Client: What surface does this antibody Fv cover on its target, a bacterial DUF5615 domain-containing protein?

Target: MRFLVDAQLPPALARWLDVQGHEAKHVVDLDMAAASDASIWSRASEERAVIVTKDEDFAVWRTAVDGPVPVIVWLRFGNTRRSELLRRFEVLLPQIMSAMDAGETLIEIE

Starting Fv: VH: EVQLVESGGGLVQPGGSLRLSCAASGFTLSKNAMTWVRQAPGKGLEWVSVIGLKDKTYYADSVKGRFTISRHNSKNTLFLQMNSLRAEDTAVYYCARLKSIGLLDVWGQGTTVTVSS VL: DIQMTQSPSSLSASVGDRVTITCRASQSIDDFLNWYQQKPGKAPKLLIFAADNLQTGAPSRFSGSGSGTDFTLTISSLQPEDFATYYCQQFHFPPTLTFGQGTKLEIK

Computed backbone of the complex, before any changes:
């Protein structure tokens, strides 16, 4: 599975996903830490990557675009310590992948 | 009853080879990242190698090119093939299960490797 | 390369004392720091994870704190069974694991 992890999330999340057998990049590692949402969207579309974000704007943006959109995993945990966020994501990853396999393109996690 | 049991340690001459085994029980080894950590006599803990899912492998610089981490899924067993052994490889070798945020939550009892003329 | 430096390297204390062991990272590791206890002749055991979370089954007299570069392990009232070496360990850059050099705690 290919992931693109947004700047508000820890780089360690992307690196751990790589250990777990996925292909994952954090925007910092792509020199995109200051990139616009549109640039992140475009990159994910080109690479067929899942966007992992805390930013509501990706969920809103998907309703304004005709045609295929990247899969969005939207984390709505609020302010969570970086280690706890990573641990919670790991616990939920099987369910997230099942939702994607079922054809969901917005996976909202609270 | 999650357990890890190492074996295969022993006395070996410099330049020799040895294969360590780590038998896992109570969990599926192939669904977990696994690591080897070593401890030289009277010294601290030193990371050696990690195997991730889909058999992604990673090595400390001190062992890269000489050691190979692997696993056999049907036997639920992790291995460390050690070649071109040196005196500084003398240590107790532990296998451990690696969880997110670097948790080594289950350790084996260790197996001793002595590299000596 | 991240270097992890523990202080002190060794200490002696009496039963009932409050003991503090420190760990410093050469650069920020957020809260990605774990503590292990190792008794002589035994494998290490996970004690504290993510800076301040007590592992299930660990005694409540152990606590951890810190974030960024400076971390502490505290034993509120030292017991005879706490004679051990304690290691901090970072995982900010998976898959690399870096341990501190250890702190040997001796009971007077």

Consultant: It covers two helical stretches and their adjoining loops. One presents hydrophobic W16 and V19 beside R15 and D18; the other presents R81, R82, S83, L86, R87 and E90. Target residues have no prefix, while H: and L: mark the binder's heavy and light chains, each numbered sequentially. All structures and outcomes here are computed, not measured. Each variant is built on the best design so far, the reference, and compared with it.

Client: What does L:F91→W do?

Consultant: L:F91, in CDR-L3, has no consistent contact with the target. The replacement is predicted to be neutral. Tryptophan reaches W16 and V19, but added contact does not always bring an advantage, and the reference stands.

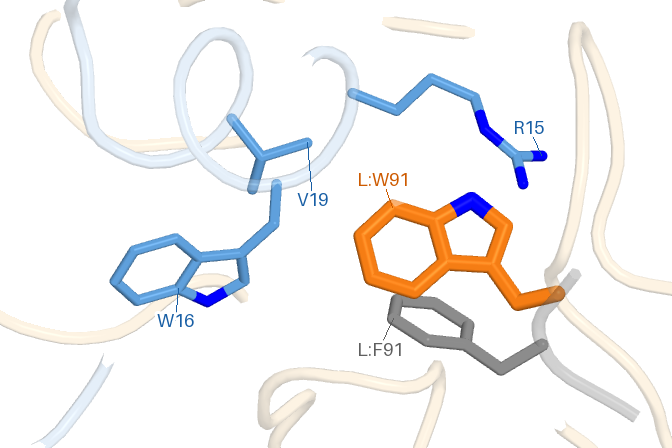
L:F91→W near target R15, W16 and V19, with the old side chain gray, the new one orange and target residues blue. Dashes in these pictures mark polar contacts in a single prediction; the discussion ignores those that don't recur across predictions.

Client: And H:K56→L together with L:P94→S?

Consultant: H:K56, in CDR-H2, forms a salt bridge with D18, hydrogen-bonds to the D18 and H22 backbones and touches G21. L:P94, in CDR-L3, rests against A12 and R15. The pair is predicted to bind far worse. No reliable bound arrangement emerges, so lost charge pairing and a looser loop are only possible causes.

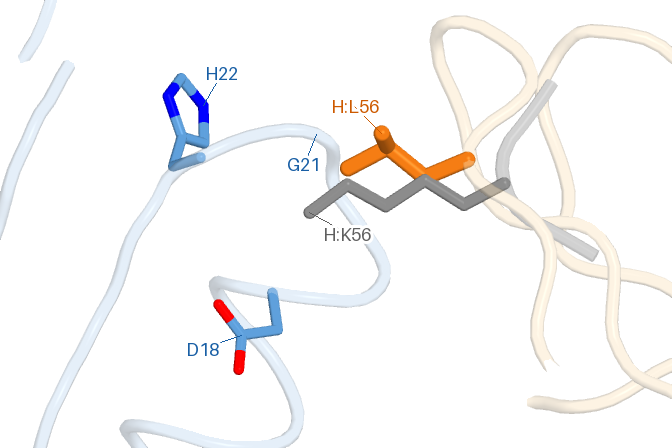
H:K56→L beside target D18, G21 and H22.

Client: How about L:D31→K with L:N53→R?

Consultant: L:D31, in CDR-L1, forms a salt bridge with R81 and hydrogen-bonds to the side chain and backbone of S83. L:N53, in CDR-L2, grazes R81. This is a large predicted loss, leaving the Fv's placement uncertain. Positive charges near the target's arginines probably meet repulsion, though neither replacement can be singled out.

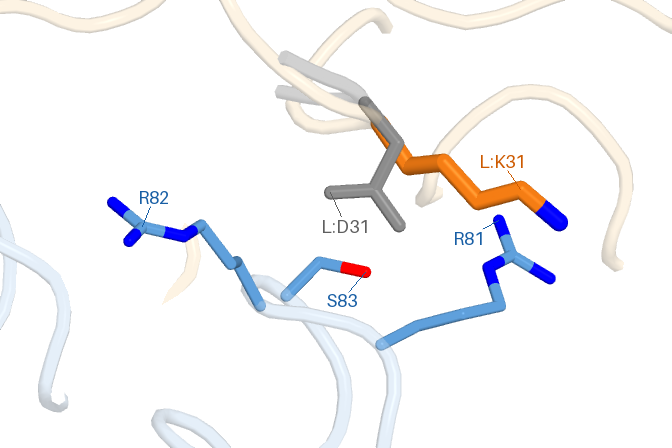
L:D31→K overlaid on the earlier design's pose, with target R81, R82 and S83.

Client: What happens with H:I101→Q?

Consultant: H:I101, in CDR-H3, lies against S83, L86 and R87. Glutamine is predicted to boost binding, and this variant becomes the reference. It exchanges that packing for a hydrogen bond to the S83 backbone. Elsewhere, L:H92 meets P11 and H:K56 loses its bond to the D18 backbone. A neutral amide may suit this partly polar site better than a hydrocarbon does.

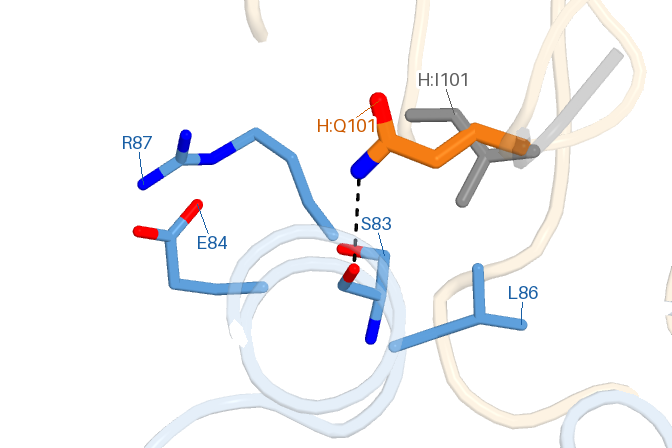
H:I101→Q with target S83, E84, L86 and R87.

Client: What about L:F93→Q?

Consultant: This CDR-L3 ring touches P11 and R15. Predicted binding is essentially unchanged, so the phenylalanine stays. Glutamine only brushes R15 and L:H92 leaves P11, while H:Q101 settles against S83 and R87. Either the ring contributes little or those adjustments compensate.

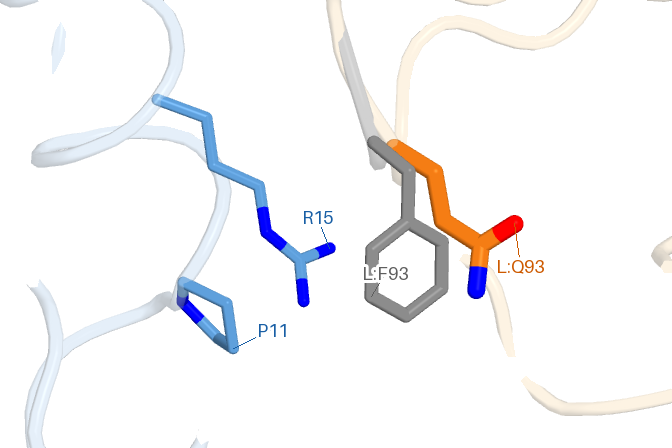
L:F93→Q beside target P11 and R15.

Client: And H:Q101→K?

Consultant: The glutamine hydrogen-bonds to the S83 backbone. With lysine, predicted binding is sharply reduced. There is no dependable complex to inspect, but a positive charge near R87 could explain why lysine fares worse than either uncharged residue here.

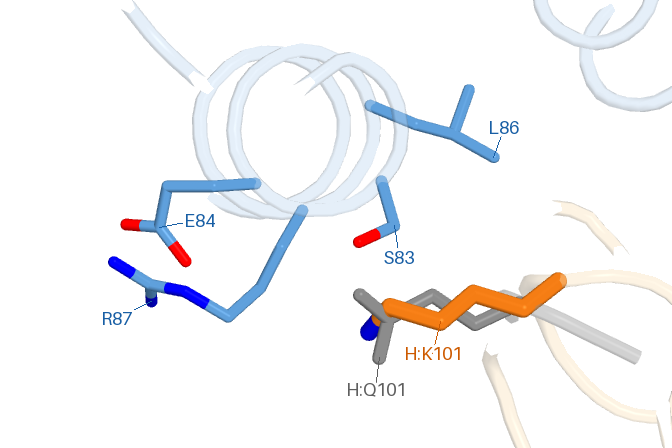
H:Q101→K with target S83, E84, L86 and R87.

Client: How does L:F93→Y fare?

Consultant: The starting point is again the ring against P11 and R15. Tyrosine is predicted to be neutral and is not adopted. It keeps both contacts, and its hydroxyl appears to add nothing useful.

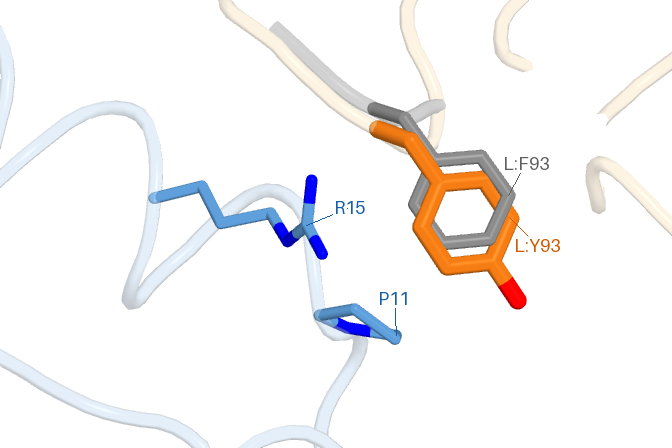
L:F93→Y beside target P11 and R15.

Client: What does L:P94→S do alone?

Consultant: The proline sits against A12 and R15. Replacing it is predicted to be deleterious. Serine keeps only a faint contact with R15, suggesting that proline supplies packing and perhaps loop rigidity. This may account for part of the earlier loss alongside H:K56→L, although the reference differs.

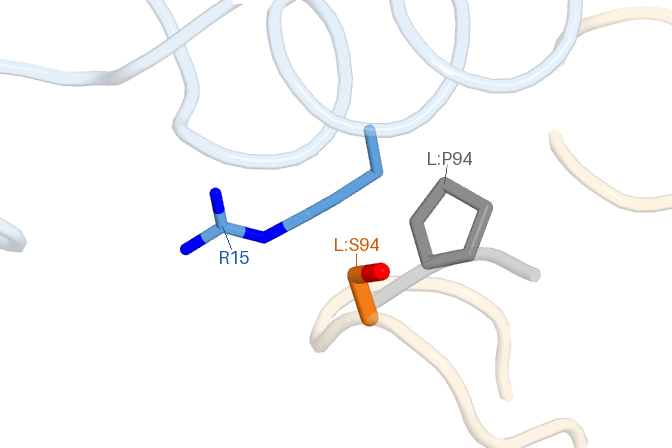
L:P94→S near target R15, with the old binder overlaid on the new pose.

Client: What about H:Y58→W plus L:F32→L?

Consultant: H:Y58, in CDR-H2, hydrogen-bonds to D18 and touches V19. L:F32, in CDR-L1, spans both stretches, contacting P10, A12, R82, S83 and L86. Together the replacements are predicted to diminish binding. Tryptophan lies on D18 and V19 without the hydrogen bond, and leucine reaches only S83 and L86. The missing bond, the reduced coverage or both could be responsible.

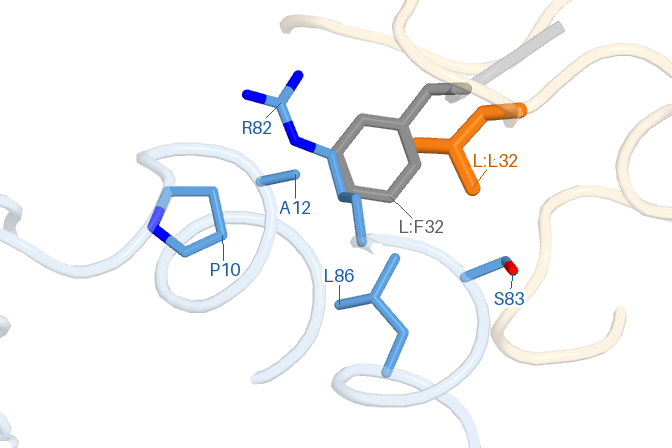
L:F32→L among target P10, A12, R82, S83 and L86.

Client: And H:S100→D?

Consultant: H:S100, in CDR-H3, touches W16 and hydrogen-bonds to E90. The variant is predicted to bind worse. Aspartate sits against W16 and E90, so a hydrogen bond gives way to neighboring negative charges, which likely repel.

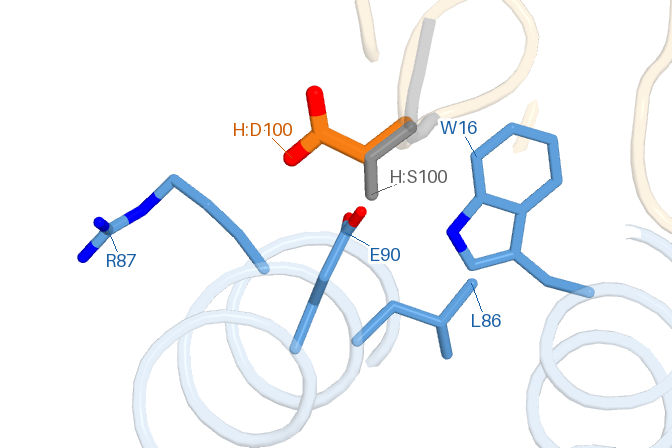
H:S100→D with target W16, L86, R87 and E90.

Client: What comes of H:K99→Y with L:A50→E?

Consultant: H:K99, in CDR-H3, skims W16, while the backbone of L:A50, in CDR-L2, hydrogen-bonds to R81. The result is a large predicted loss. Glutamate keeps that bond, touches S83 and adds a salt bridge with R87. Tyrosine finds no lasting contact, and H:S100 comes off W16. These contacts do not readily explain so large a drop; a new salt bridge is no guarantee of a better design.

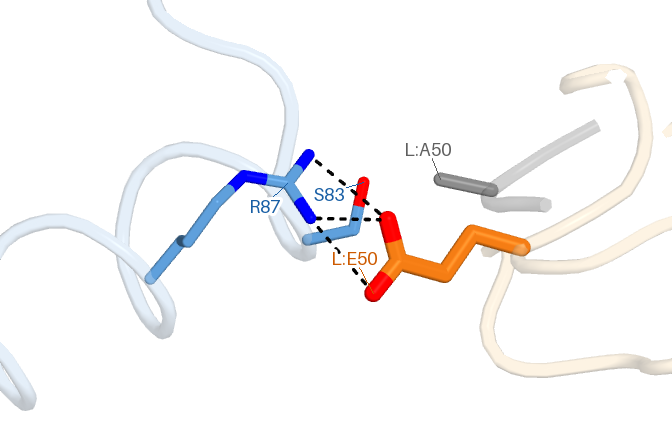
L:A50→E near target S83 and R87.

Client: How about L:D31→E?

Consultant: The aspartate pairs with R81 and hydrogen-bonds to S83. Predicted binding is reduced. Glutamate preserves those interactions and even adds a bond to the R82 backbone, so the contacts leave the result unexplained. Possibly the longer, more flexible side chain costs more to hold in place.

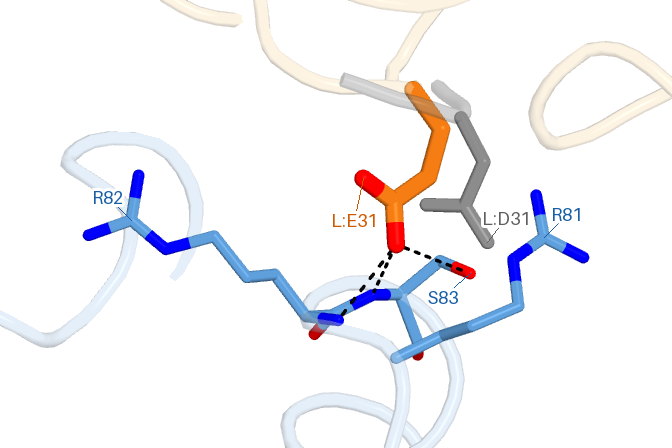
L:D31→E with target R81, R82 and S83.

Client: And H:Y58→N?

Consultant: The tyrosine bonds to D18 and leans on V19. Asparagine is predicted to be deleterious. It makes no sustained contact, and L:P94 leaves R15, although H:A33 gains contact with V19 and the L:H92 backbone bonds to R15. Tyrosine may offer a combination of reach and hydrogen bonding that neither asparagine nor tryptophan reproduces.

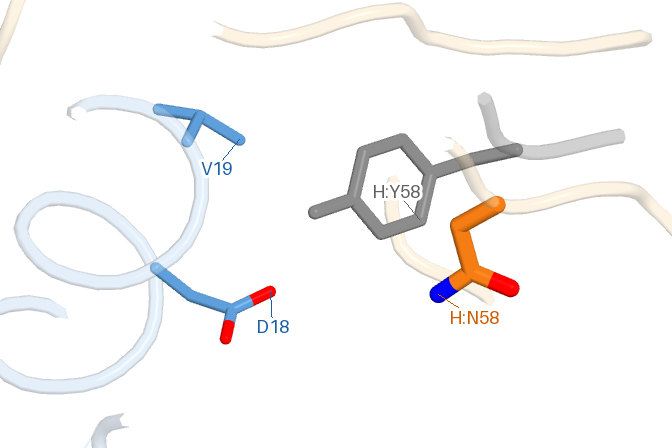
H:Y58→N beside target D18 and V19.

Client: What about H:A33→Q with L:F93→W?

Consultant: H:A33, in CDR-H1, lies just within reach of W16, V19 and Q20, and L:F93 touches P11 and R15. This variant is predicted to bind far worse. Glutamine hydrogen-bonds to W16, Q20 and E90, and tryptophan covers R15, W16 and V19. However, H:Y58 loses its bond to D18, and both H:Q101 and L:D31 lose theirs to the S83 backbone. Added bulk at either site may displace existing interactions.

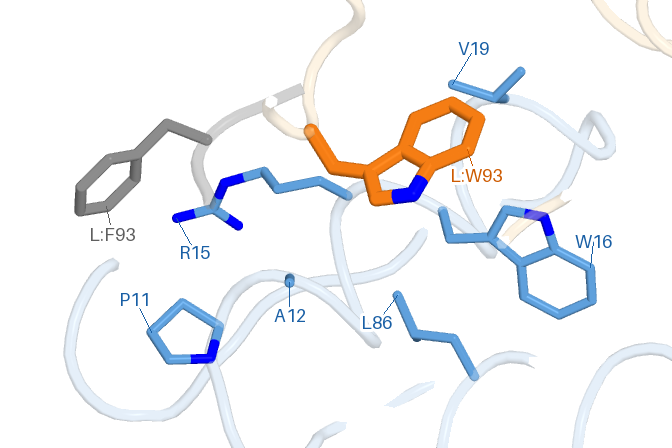
L:F93→W among target P11, A12, R15, W16, V19 and L86.

Client: What about H:S100→G with L:H92→N?

Consultant: H:S100 touches W16 and bonds to E90. L:H92, in CDR-L3, touches P11 and shares a backbone-to-backbone hydrogen bond with A12. The pair is predicted to be beneficial, and both enter the reference. Glycine only grazes W16, L86 and E90, while the asparagine's backbone bonds to R15.

CDR-H2 contacts also change: the H:L53 backbone bonds to Q20 instead of V19, H:K56 regains the D18 backbone, and H:Y58 loses its bond to D18. The smaller residues may let the Fv seat more comfortably, but neither can take the credit alone.

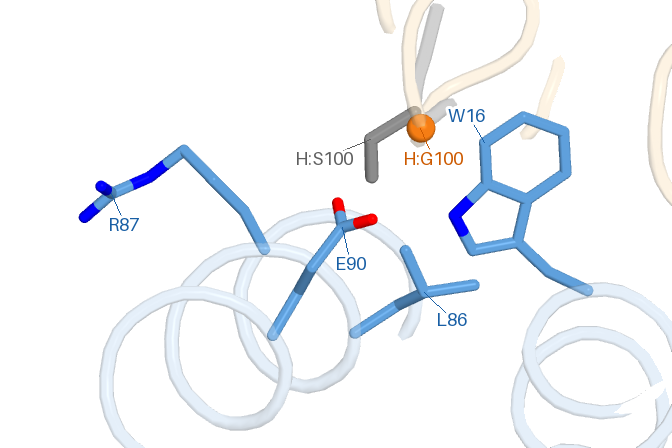
H:S100→G with target W16, L86, R87 and E90.

Client: How does H:L98→F with L:F32→W fare?

Consultant: H:L98, in CDR-H3, rests on W16, and L:F32 nestles among P10, A12, R82, S83 and L86. The combination is predicted to diminish binding greatly. No trustworthy binding geometry results. Both side chains grow, so crowding at either site is plausible.

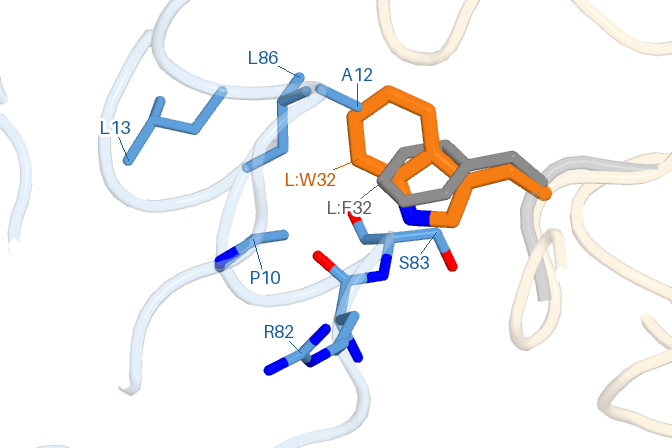
L:F32→W overlaid on the earlier design's pose, with target P10, A12, L13, R82, S83 and L86.

Client: And L:D31→L?

Consultant: The aspartate still has its salt bridge with R81 and hydrogen bonds to S83. Leucine brings a large predicted loss. It merely lies against R82 and S83, and the Fv shifts, losing heavy-chain interactions with W16, D18 and Q20. The aspartate's polar bonds therefore seem to help position the whole binder.

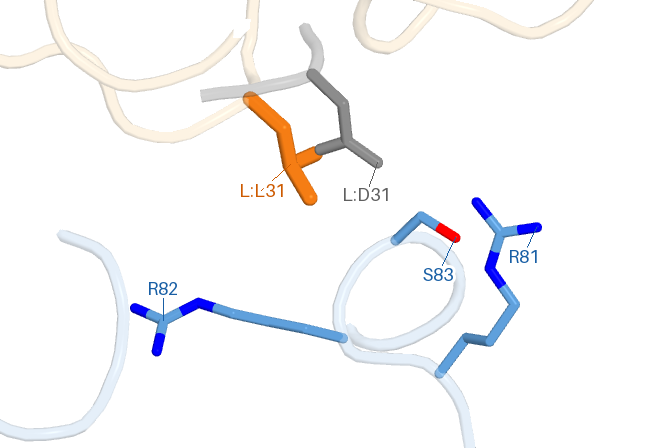
L:D31→L with target R81, R82 and S83.

Client: Which design is best overall?

Consultant: The one carrying H:I101→Q, H:S100→G and L:H92→N. It is predicted to bind far better than the starting Fv, with moderate confidence in the modelled interface.

Final Fv: VH: EVQLVESGGGLVQPGGSLRLSCAASGFTLSKNAMTWVRQAPGKGLEWVSVIGLKDKTYYADSVKGRFTISRHNSKNTLFLQMNSLRAEDTAVYYCARLKGQGLLDVWGQGTTVTVSS VL: DIQMTQSPSSLSASVGDRVTITCRASQSIDDFLNWYQQKPGKAPKLLIFAADNLQTGAPSRFSGSGSGTDFTLTISSLQPEDFATYYCQQFNFPPTLTFGQGTKLEIK

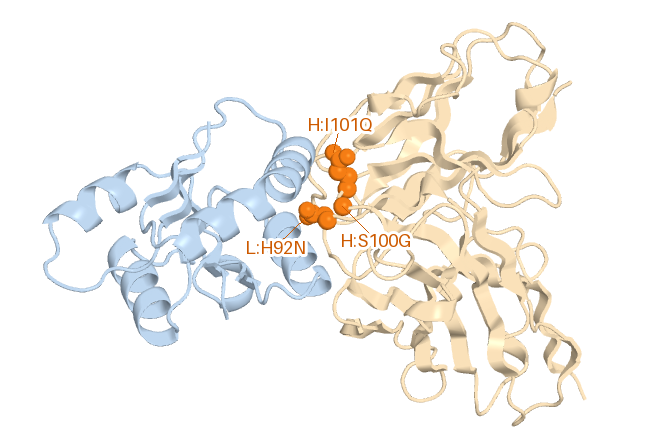
The whole final complex, with the target pale blue, the binder pale orange and side chains that differ from the start as orange spheres.

Client: So what does this target want from a binder?

Consultant: At R81 and S83, the predictions favor a short acidic side chain, L:D31, over glutamate, leucine or lysine. L:D30 and L:D52 also pair with R82 and R81, respectively, though no variant tests them. Near S83 and R87, the preference is for a neutral hydrogen-bonding residue, H:Q101.

For packing, the predictions favor proline at L:94 against A12 and R15, and tyrosine at H:58 over V19. Phenylalanine at L:32 between the two stretches, leucine at H:98 on W16 and lysine at H:56 beside D18 also look worth keeping, although that evidence comes from paired replacements. Likewise, H:G100 and L:N92 are favored as a pair. There is more freedom at L:91, which accepts tryptophan, and L:93, which accepts glutamine or tyrosine.

The predictions argue against positive charge facing the arginine-rich stretch, negative charge beside E90, and enlarging several side chains at once around W16 and L86, even when that creates new contacts.